Side-chain replacements in a minibinder against a C-type lectin domain-containing protein

The target was a C-type lectin domain-containing protein from Durocryptodira.

Target sequence: MPRVRPVSHAGCTWTGLAPEQLPSETIRGSEKMGPVAYFSLCLLGCLIFNPSLEGVQGVACPRSWLPFHDSCYRYVPQEKTWMEAEADCQNHWHGAHLISIHSAEENNILADYMKWNLTKNSPVWIGLSDPMEDQSWRWTDESPVSFRAWEKGQPNNQNSNEHCVVLERPGFQKWHDYPCDRRFSFICKRKP

Starting binder sequence: DEEKKIKKLAKKLAKEIMKKAKKQAGGDDEMLEQITFLYMYRATKDNPELSKYAFKILKEKLQ

This is the structural model for those sequences.
């Protein structure tokens, strides 16, 4: 069946993006447009003109906060206990909490964000805890717990004393439970 | 040979990302770092080897 719309969304084709929507230094007829330069400009065109990438530029966050979808994130390098970290998020920024994570996409960008910003080889606190000490995990921002990224064999409640959750090194993609009085850096999350 | 191609692509991609990020950051170095991360993430999230090399190159360029 023929399509009504042009099919340029599968590849960020140069011809599917009007020249006037590209950065000025990428205009047609650039003197040194080789195949590699063209491919690079196509990738950047995908970054600029692809609607699924609009979140890169869309959400207004405070200065130095990472925008992603409808939320803002900030890495805090100072190492604190879990409860001190949660209090620090709340005290410094209205509506902020330790991060909650609700999708694989959110988990993945936070892992990469951590590797980008982290200067210490240690776990990072997230906003998940077991305040009743019965493995009933809850986010500090009270959002529902549905997405999970526990590493295999976790949570293990080692020594019956692990009631707070980290992104574990080296990939920062997998969750581990840890004693809440350990001191780690953390990530705060808020709405714009 | 394949790895060499990915490293070359990462170099070209990092150059273009840095150029675009600098333009959008408008001289704000903290914003530059955040925008650079976002462009790198979006451009390379589906290619882990490309992401690895682009990550390293861009971190070096920001220092």
């Amino acid at each position: 069946m023929p399509r009504v719309r042009p099919v340029s969304h599968a590849g960020c084709t140069w011809t599917g993006l009007a020249p006037e929507q590209l950065p000025s230094e990428t205009i047609r007829g650039s003197e040194k447009m080789g195949p590699v330069a063209y491919f690079s400009l196509c990738l950047l065109g995908c970054l600029i003109f692809n609607p699924s990438l609009e979140g890169v530029q869309g959400v207004a966050c405070p200065r130095s906060w990472l925008p992603f979808h409808d939320s803002c994130y900030r890495y805090v390098p100072q190492e604190k206990t879990w409860m001190e970290a949660e209090a620090d998020c709340q005290n410094h920024w209205h509506g902020a909490h330790l991060i909650s994570i609700h999708s694989a996409e959110e988990n993945n960008i936070l892992a990469d964000y951590m590797k980008w910003n982290l200067t210490k080889n240690s776990p990072v606190w997230i906003g998940l805890s077991d305040p009743m000490e019965d493995q009933s995990w809850r986010w500090t921002d009270e959002s529902p717990v549905s997405f999970r990224a526990w590493e295999k064999g976790q949570p293990n409640n080692q020594n019956s004393n692990e009631h707070c959750v980290v992104l574990e090194r080296p990939g920062f993609q997998k969750w581990h439970d840890y004693p809440c009085d350990r001191r780690f850096s953390f990530i705060c999350k808020r709405k714009p | 040979d394949e790895e060499k191609k990915i490293k070359k692509l990462a170099k070209k991609l990092a150059k273009e990302i840095m150029k675009k990020a600098k333009k959008q950051a408008g001289g704000d170095d903290e914003m530059l770092e955040q925008i650079t991360f976002l462009y790198m993430y979006r451009a390379t999230k589906d290619n882990p080897e490309l992401s690895k090399y682009a990550f390293k190159i861009l971190k070096e360029k920001l220092q």

All structures and changes in binding reported here were predicted by computation, and none was measured.

In the first trial, K19T was modeled, and the stability of the complex was essentially unaffected. Binder position 19, in helix 1, made no lasting contact with the target as either lysine or threonine, although the binder's placement shifted. The starting design remained the template.

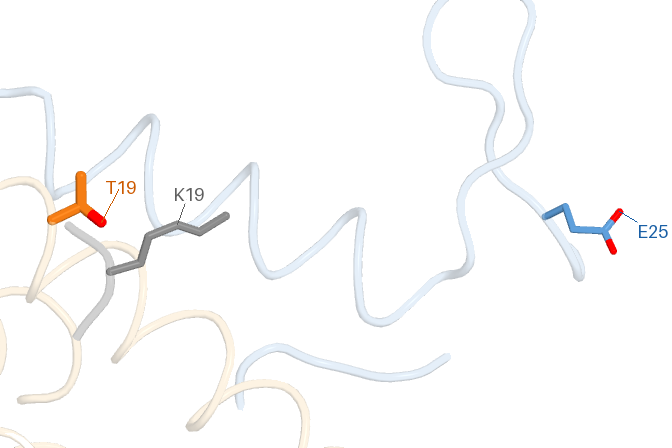
K19T near target Glu25, with the old side chain in gray, the new one in orange and target residues in blue. Throughout, dashed lines are the polar contacts of just the one model drawn; only those that persist from model to model count as bonds in the text.

The second trial, E33N, was classified as enhancing predicted affinity. In helix 2 of the binder, Glu33 had rested against target Trp116. Asn33 instead hydrogen-bonded to target Trp116 and Asn117, and its backbone also bonded to Trp116. A short, neutral amide can both donate and accept hydrogen bonds, which may have outweighed the loss of packing between binder Lys20 and target Ile48 as the binder moved. This variant became the template.

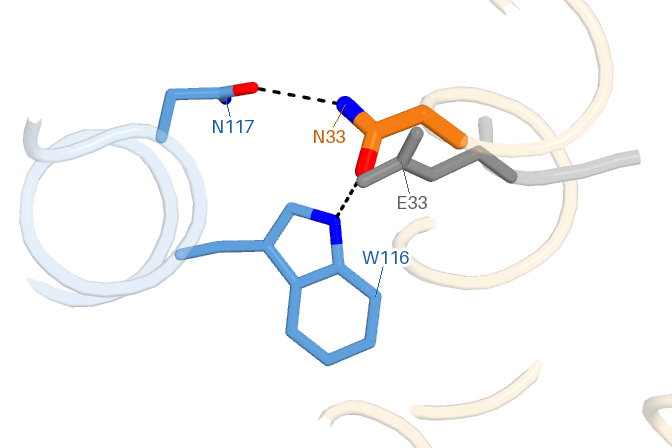
E33N with target Trp116 and Asn117.

When the binder carried F37V, R42E and F55M in the third trial, its predicted affinity fell. Binder Phe37, in helix 2, had spanned target Leu66, Ile109, Asp112, Tyr113 and Trp116, whereas the smaller valine no longer reached Ile109 or Asp112. Binder Met55, in helix 3, kept the phenylalanine's contacts with target Lys115 and Trp116 and added Asp112, while position 42 lost a marginal contact with target Val56. Poorer filling at position 37 was a plausible cause, but was not tested alone. The template was retained.

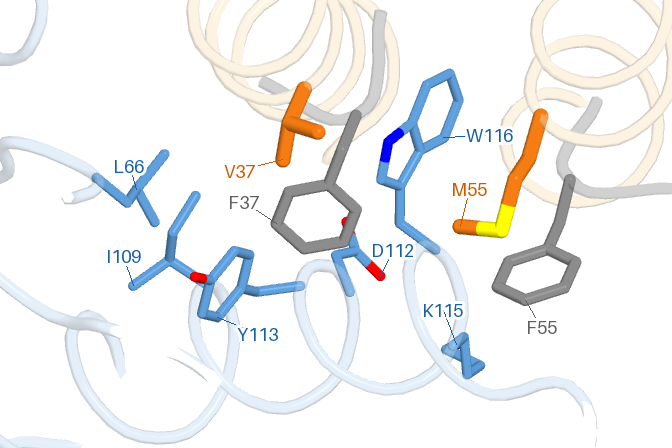
F37V and F55M with target Leu66, Ile109, Asp112, Tyr113, Lys115 and Trp116.

The fourth trial combined T36V and R42E in helix 2, and the computed verdict was neutral. Binder Val36 lay against target Trp116 just as the similarly shaped threonine had, suggesting that the hydroxyl was dispensable. Binder position 42 merely exchanged a glancing contact with target Val56 for one with Leu47, despite its reversed charge. Neither replacement was kept.

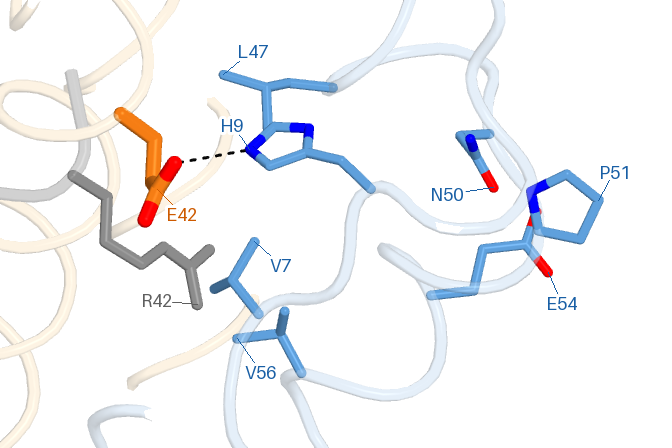
R42E with target residues including Leu47, Asn50, Glu54 and Val56.

Applied to the template in the fifth trial, E30Q, Y41F and R42E disfavored predicted binding. Near the start of helix 2, binder Gln30 hydrogen-bonded to target Ser64 but lacked the glutamate's salt bridge to target Arg74. Binder Phe41 kept the tyrosine's contact with target Ile109 but lost Phe68, and binder Glu42 settled against target Val56. Since R42E had been tolerated alongside T36V, the other replacements were the likelier causes. The template was unchanged.

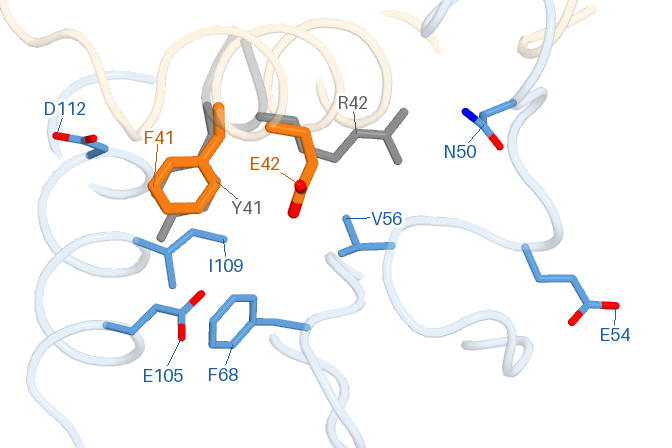
Y41F and R42E with target residues including Val56, Phe68, Ile109 and Asp112.

In the sixth trial, a binder carrying Q24M, D28Y and L38I was predicted to underperform the template by a wide margin. Binder Asp28, in the loop after helix 1, had formed a salt bridge with target Arg63, against which the uncharged tyrosine could only pack. Binder Ile38 kept the leucine's contact with target Pro67 but traded Val56 for Leu66. Binder Met24 lay against target Glu54, whereas the glutamine had grazed Pro51. The lost charge pair may have mattered, as may the β-branched side chain in helix 2. All three replacements were discarded.

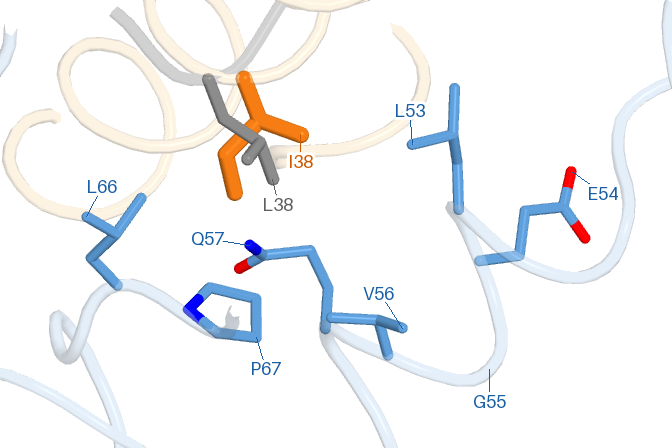
L38I with target residues including Val56, Leu66 and Pro67.

When E30M and M31N were modeled in the seventh trial, the complex was destabilized. Binder Met30 stayed against target Ser64 but could not pair with Arg74. Binder Asn31 gained hydrogen bonds to Ser64 while giving up the methionine's packing on that residue and on target Arg63. New contacts from binder helix 1 to target Leu44 and Ile48 evidently did not compensate for weaker engagement of the arginines. The template was retained.

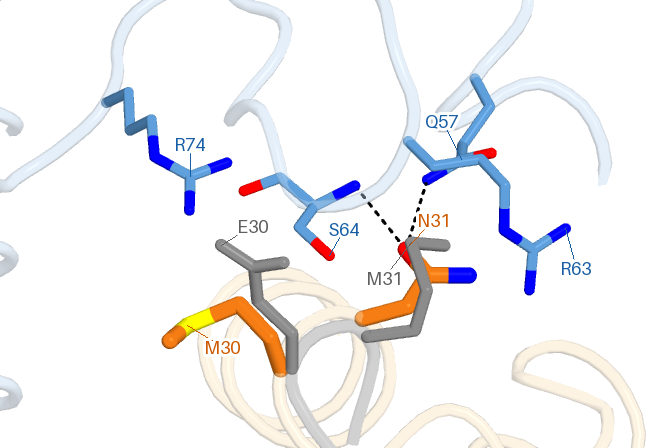
E30M and M31N with target Gln57, Arg63, Ser64 and Arg74.

The eighth trial, M31E with M40R, was classified as raising predicted affinity. Binder Glu31 preserved the methionine's packing on target Arg63 and hydrogen-bonded to the backbone of target Ser64. Farther along helix 2, binder Arg40 still lay against target Trp116 and added a salt bridge to target Asp112. Each replacement thus kept packing while adding a polar interaction near an opposite charge, though their contributions could not be separated. Both entered the template.

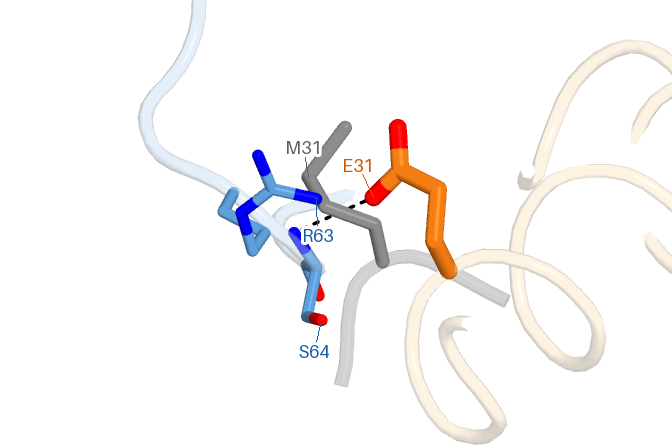
M31E with target Arg63 and Ser64.

With Q34V, R40F and S51K in the ninth trial, the binder's predicted affinity rose. Binder Gln34, in helix 2, had touched only target Ser64, whereas valine also reached the hydrophobic Leu66. Binder Phe40 kept the contact with target Trp116 but surrendered the salt bridge to Asp112. That bridge passed to binder Lys51 in helix 3, where serine had made no persistent contact. The arrangement appeared to give the tryptophan an aromatic neighbor while keeping the aspartate paired. Binder Tyr39 also gained contact with target Leu47. All three replacements were carried forward.

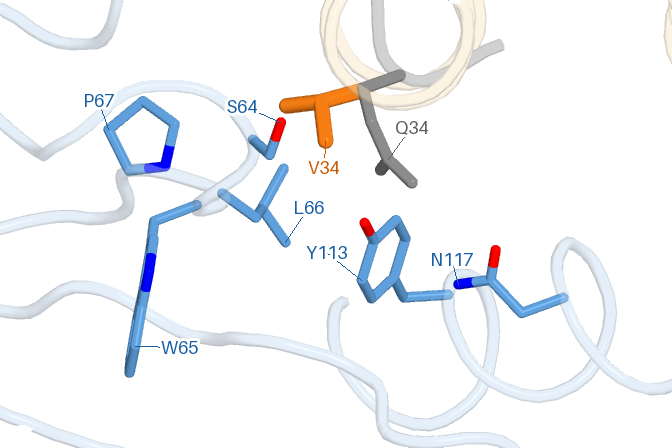
Q34V with target residues including Ser64, Trp65, Leu66 and Pro67.

The tenth trial paired E30F with V34L, and the computed verdict was neither gain nor loss. Binder Leu34 extended the valine's contacts to target Trp65, while binder Phe30 lost the salt bridge to target Arg74 and only brushed Ser64. As the binder shifted, its Glu31 formed a salt bridge with target Arg63, but its Lys20 and Tyr39 lost contacts with target Leu47. Gains and losses may have canceled, and the Arg74 bridge was apparently not indispensable. The template was unchanged.

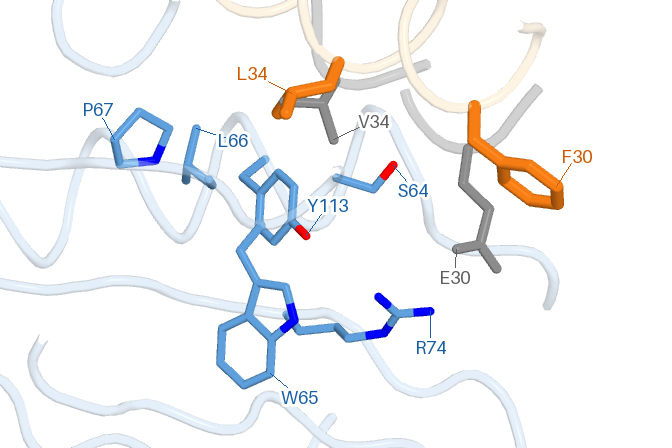
E30F and V34L with target residues including Ser64, Trp65, Leu66 and Arg74.

Applied alone in the eleventh trial, the reversion V34Q disfavored predicted binding. Binder Gln34 still met target Ser64 but lost Leu66, and a restored hydrogen bond from the backbone of binder Asn33 to target Trp116 did not make up the difference. This isolated a benefit of valine, probably because a nonpolar side chain suited the leucine better than an amide did. Val34 was retained.

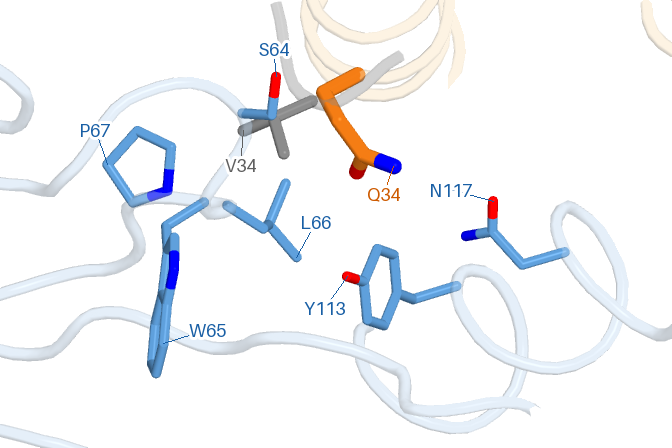
V34Q with target residues including Ser64, Trp65, Leu66 and Pro67.

In the twelfth trial, a binder carrying R42M roughly matched the template in predicted binding. Binder Arg42 had rested on target Leu53. Methionine moved to target Val56, and binder Leu38 took up the contact with Leu53. This exchange of similar contacts suggested, as had the fourth trial, that position 42 did not need a positive charge. The replacement was not adopted.

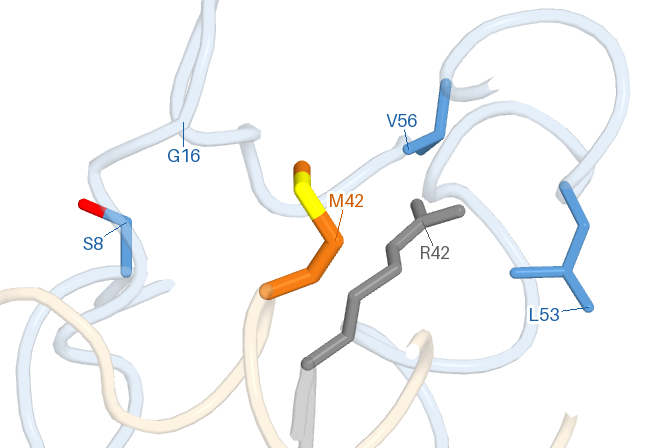
R42M with target residues including Leu53 and Val56.

When A43V was modeled in the thirteenth trial, the complex was about as stable as before. Binder Ala43, in helix 2, had only skimmed target Leu43, and the larger valine packed against it. The added hydrophobic contact brought no clear benefit, for reasons the contacts did not reveal. The template kept alanine.

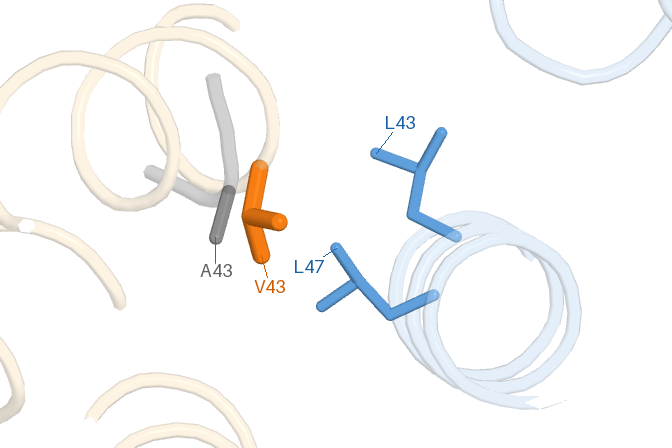
A43V with target Leu43 and Leu47.

The fourteenth trial, N33T, was classified as reducing predicted affinity. Binder Asn33 had hydrogen-bonded to target Trp116 and Asn117, whereas Thr33 bonded only to Trp116, through its own backbone. The binder shifted, its Thr36 left target Trp116, and its Lys20 and Tyr39 lost contacts with target Leu47. Together with the second trial, this suggested that the reach and hydrogen-bonding pattern of asparagine mattered more than polarity alone. Asn33 was retained.

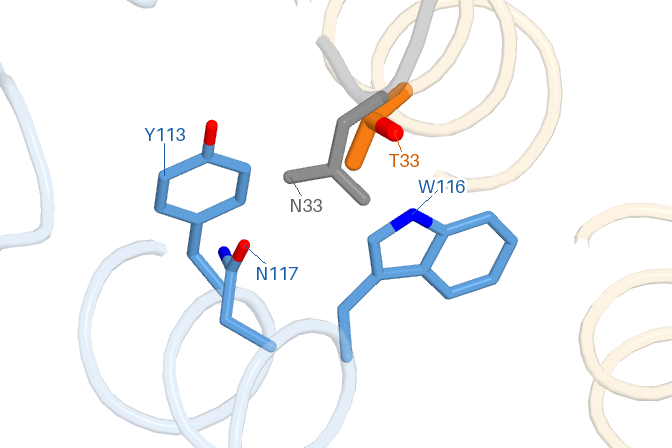
N33T with target Tyr113, Trp116 and Asn117.

When the binder carried K12I, F55Q and L58Y in the fifteenth trial, its predicted affinity fell sharply. In helix 3, binder Gln55 still touched target Trp116 but lost the phenylalanine's contact with Lys115, and binder Tyr58 took the leucine's place against Trp116. In helix 1, binder Ile12 lost the lysine's faint contact with target Leu44. More polar side chains beside the tryptophan may have fitted poorly, although the modest contact changes did not fully explain so large a drop. The template was unchanged.

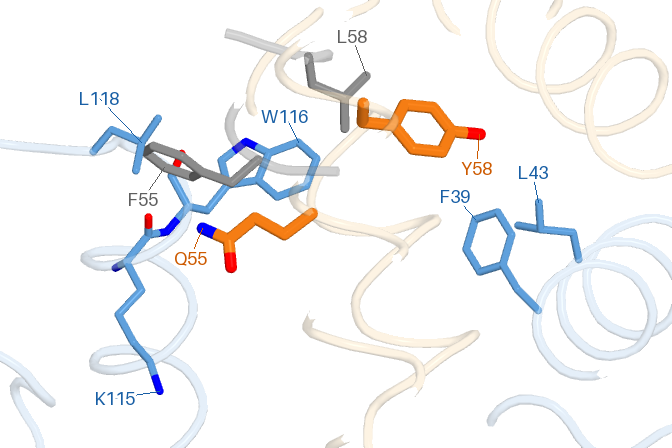
F55Q and L58Y with target residues including Lys115, Trp116 and Leu118.

The sixteenth trial combined E30T, A43M and F55D, and the computed verdict was a loss. Binder Asp55 scarcely reached target Trp116 and no longer packed on Lys115, while the hydrogen bond from binder Lys59 moved from the backbone of Trp116 to that of Lys115. Binder Thr30 touched target Ser64 in place of the Arg74 salt bridge, and binder Met43 packed on target Leu43. Exchanging an aromatic ring for a small carboxylate beside the tryptophan was a likely, but unisolated, cause. None of these replacements was kept.

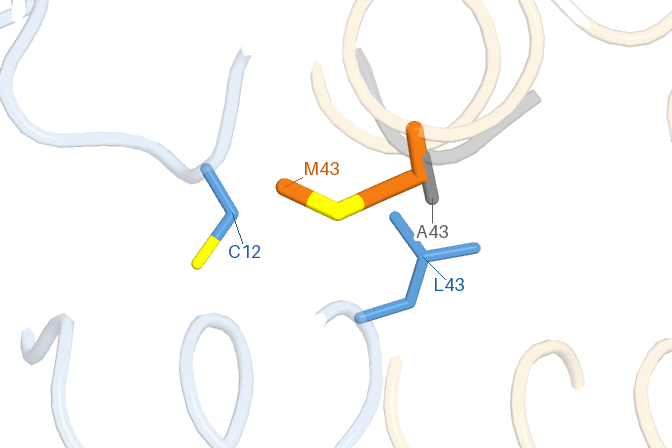
A43M with target Cys12 and Leu43.

The best design was therefore that of the ninth trial, which differed from the start by M31E, E33N, Q34V, M40F and S51K. It was predicted to bind far better than the starting design, and its interface was modeled with confidence.

Final binder sequence: DEEKKIKKLAKKLAKEIMKKAKKQAGGDDEELNVITFLYFYRATKDNPELKKYAFKILKEKLQ

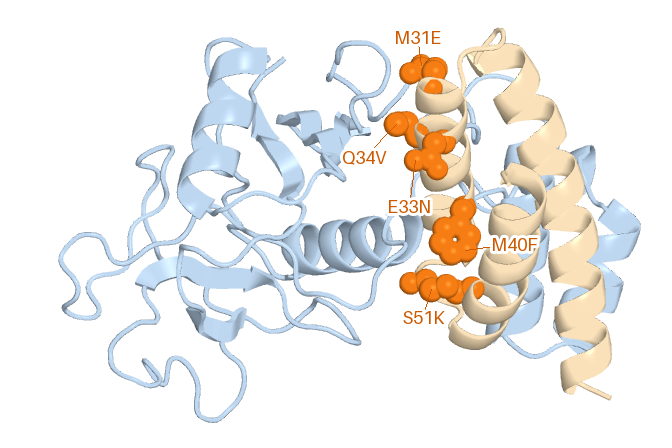
The final complex, with the target in pale blue, the binder in pale orange and side chains that differ from the start as orange spheres.

Overall, the predictions favored a largely hydrophobic surround for target Trp116, supplied by binder Thr36, Phe37, Phe40, Phe55, Leu58 and Leu62, with Phe37 and Tyr41 also covering target Ile109. The clearest individual preferences were for binder Asn33, hydrogen-bonding to target Trp116 and Asn117, and for a nonpolar side chain at binder position 34 against target Leu66. Combined replacements supported complementary charges, with binder Asp28 and Glu31 near target Arg63 and binder Lys51 paired with target Asp112. Binder Glu30 paired with target Arg74, although one variant lost that bridge without a net penalty.

Binder positions 19, 42 and 43 tolerated the single replacements tried, without predicted gain. The predictions argued against glutamate or threonine at binder position 33 and glutamine at 34. Less directly, because other replacements accompanied them, they disfavored shrinking Phe37, removing the charge of Asp28, or placing more polar side chains at positions 55 and 58.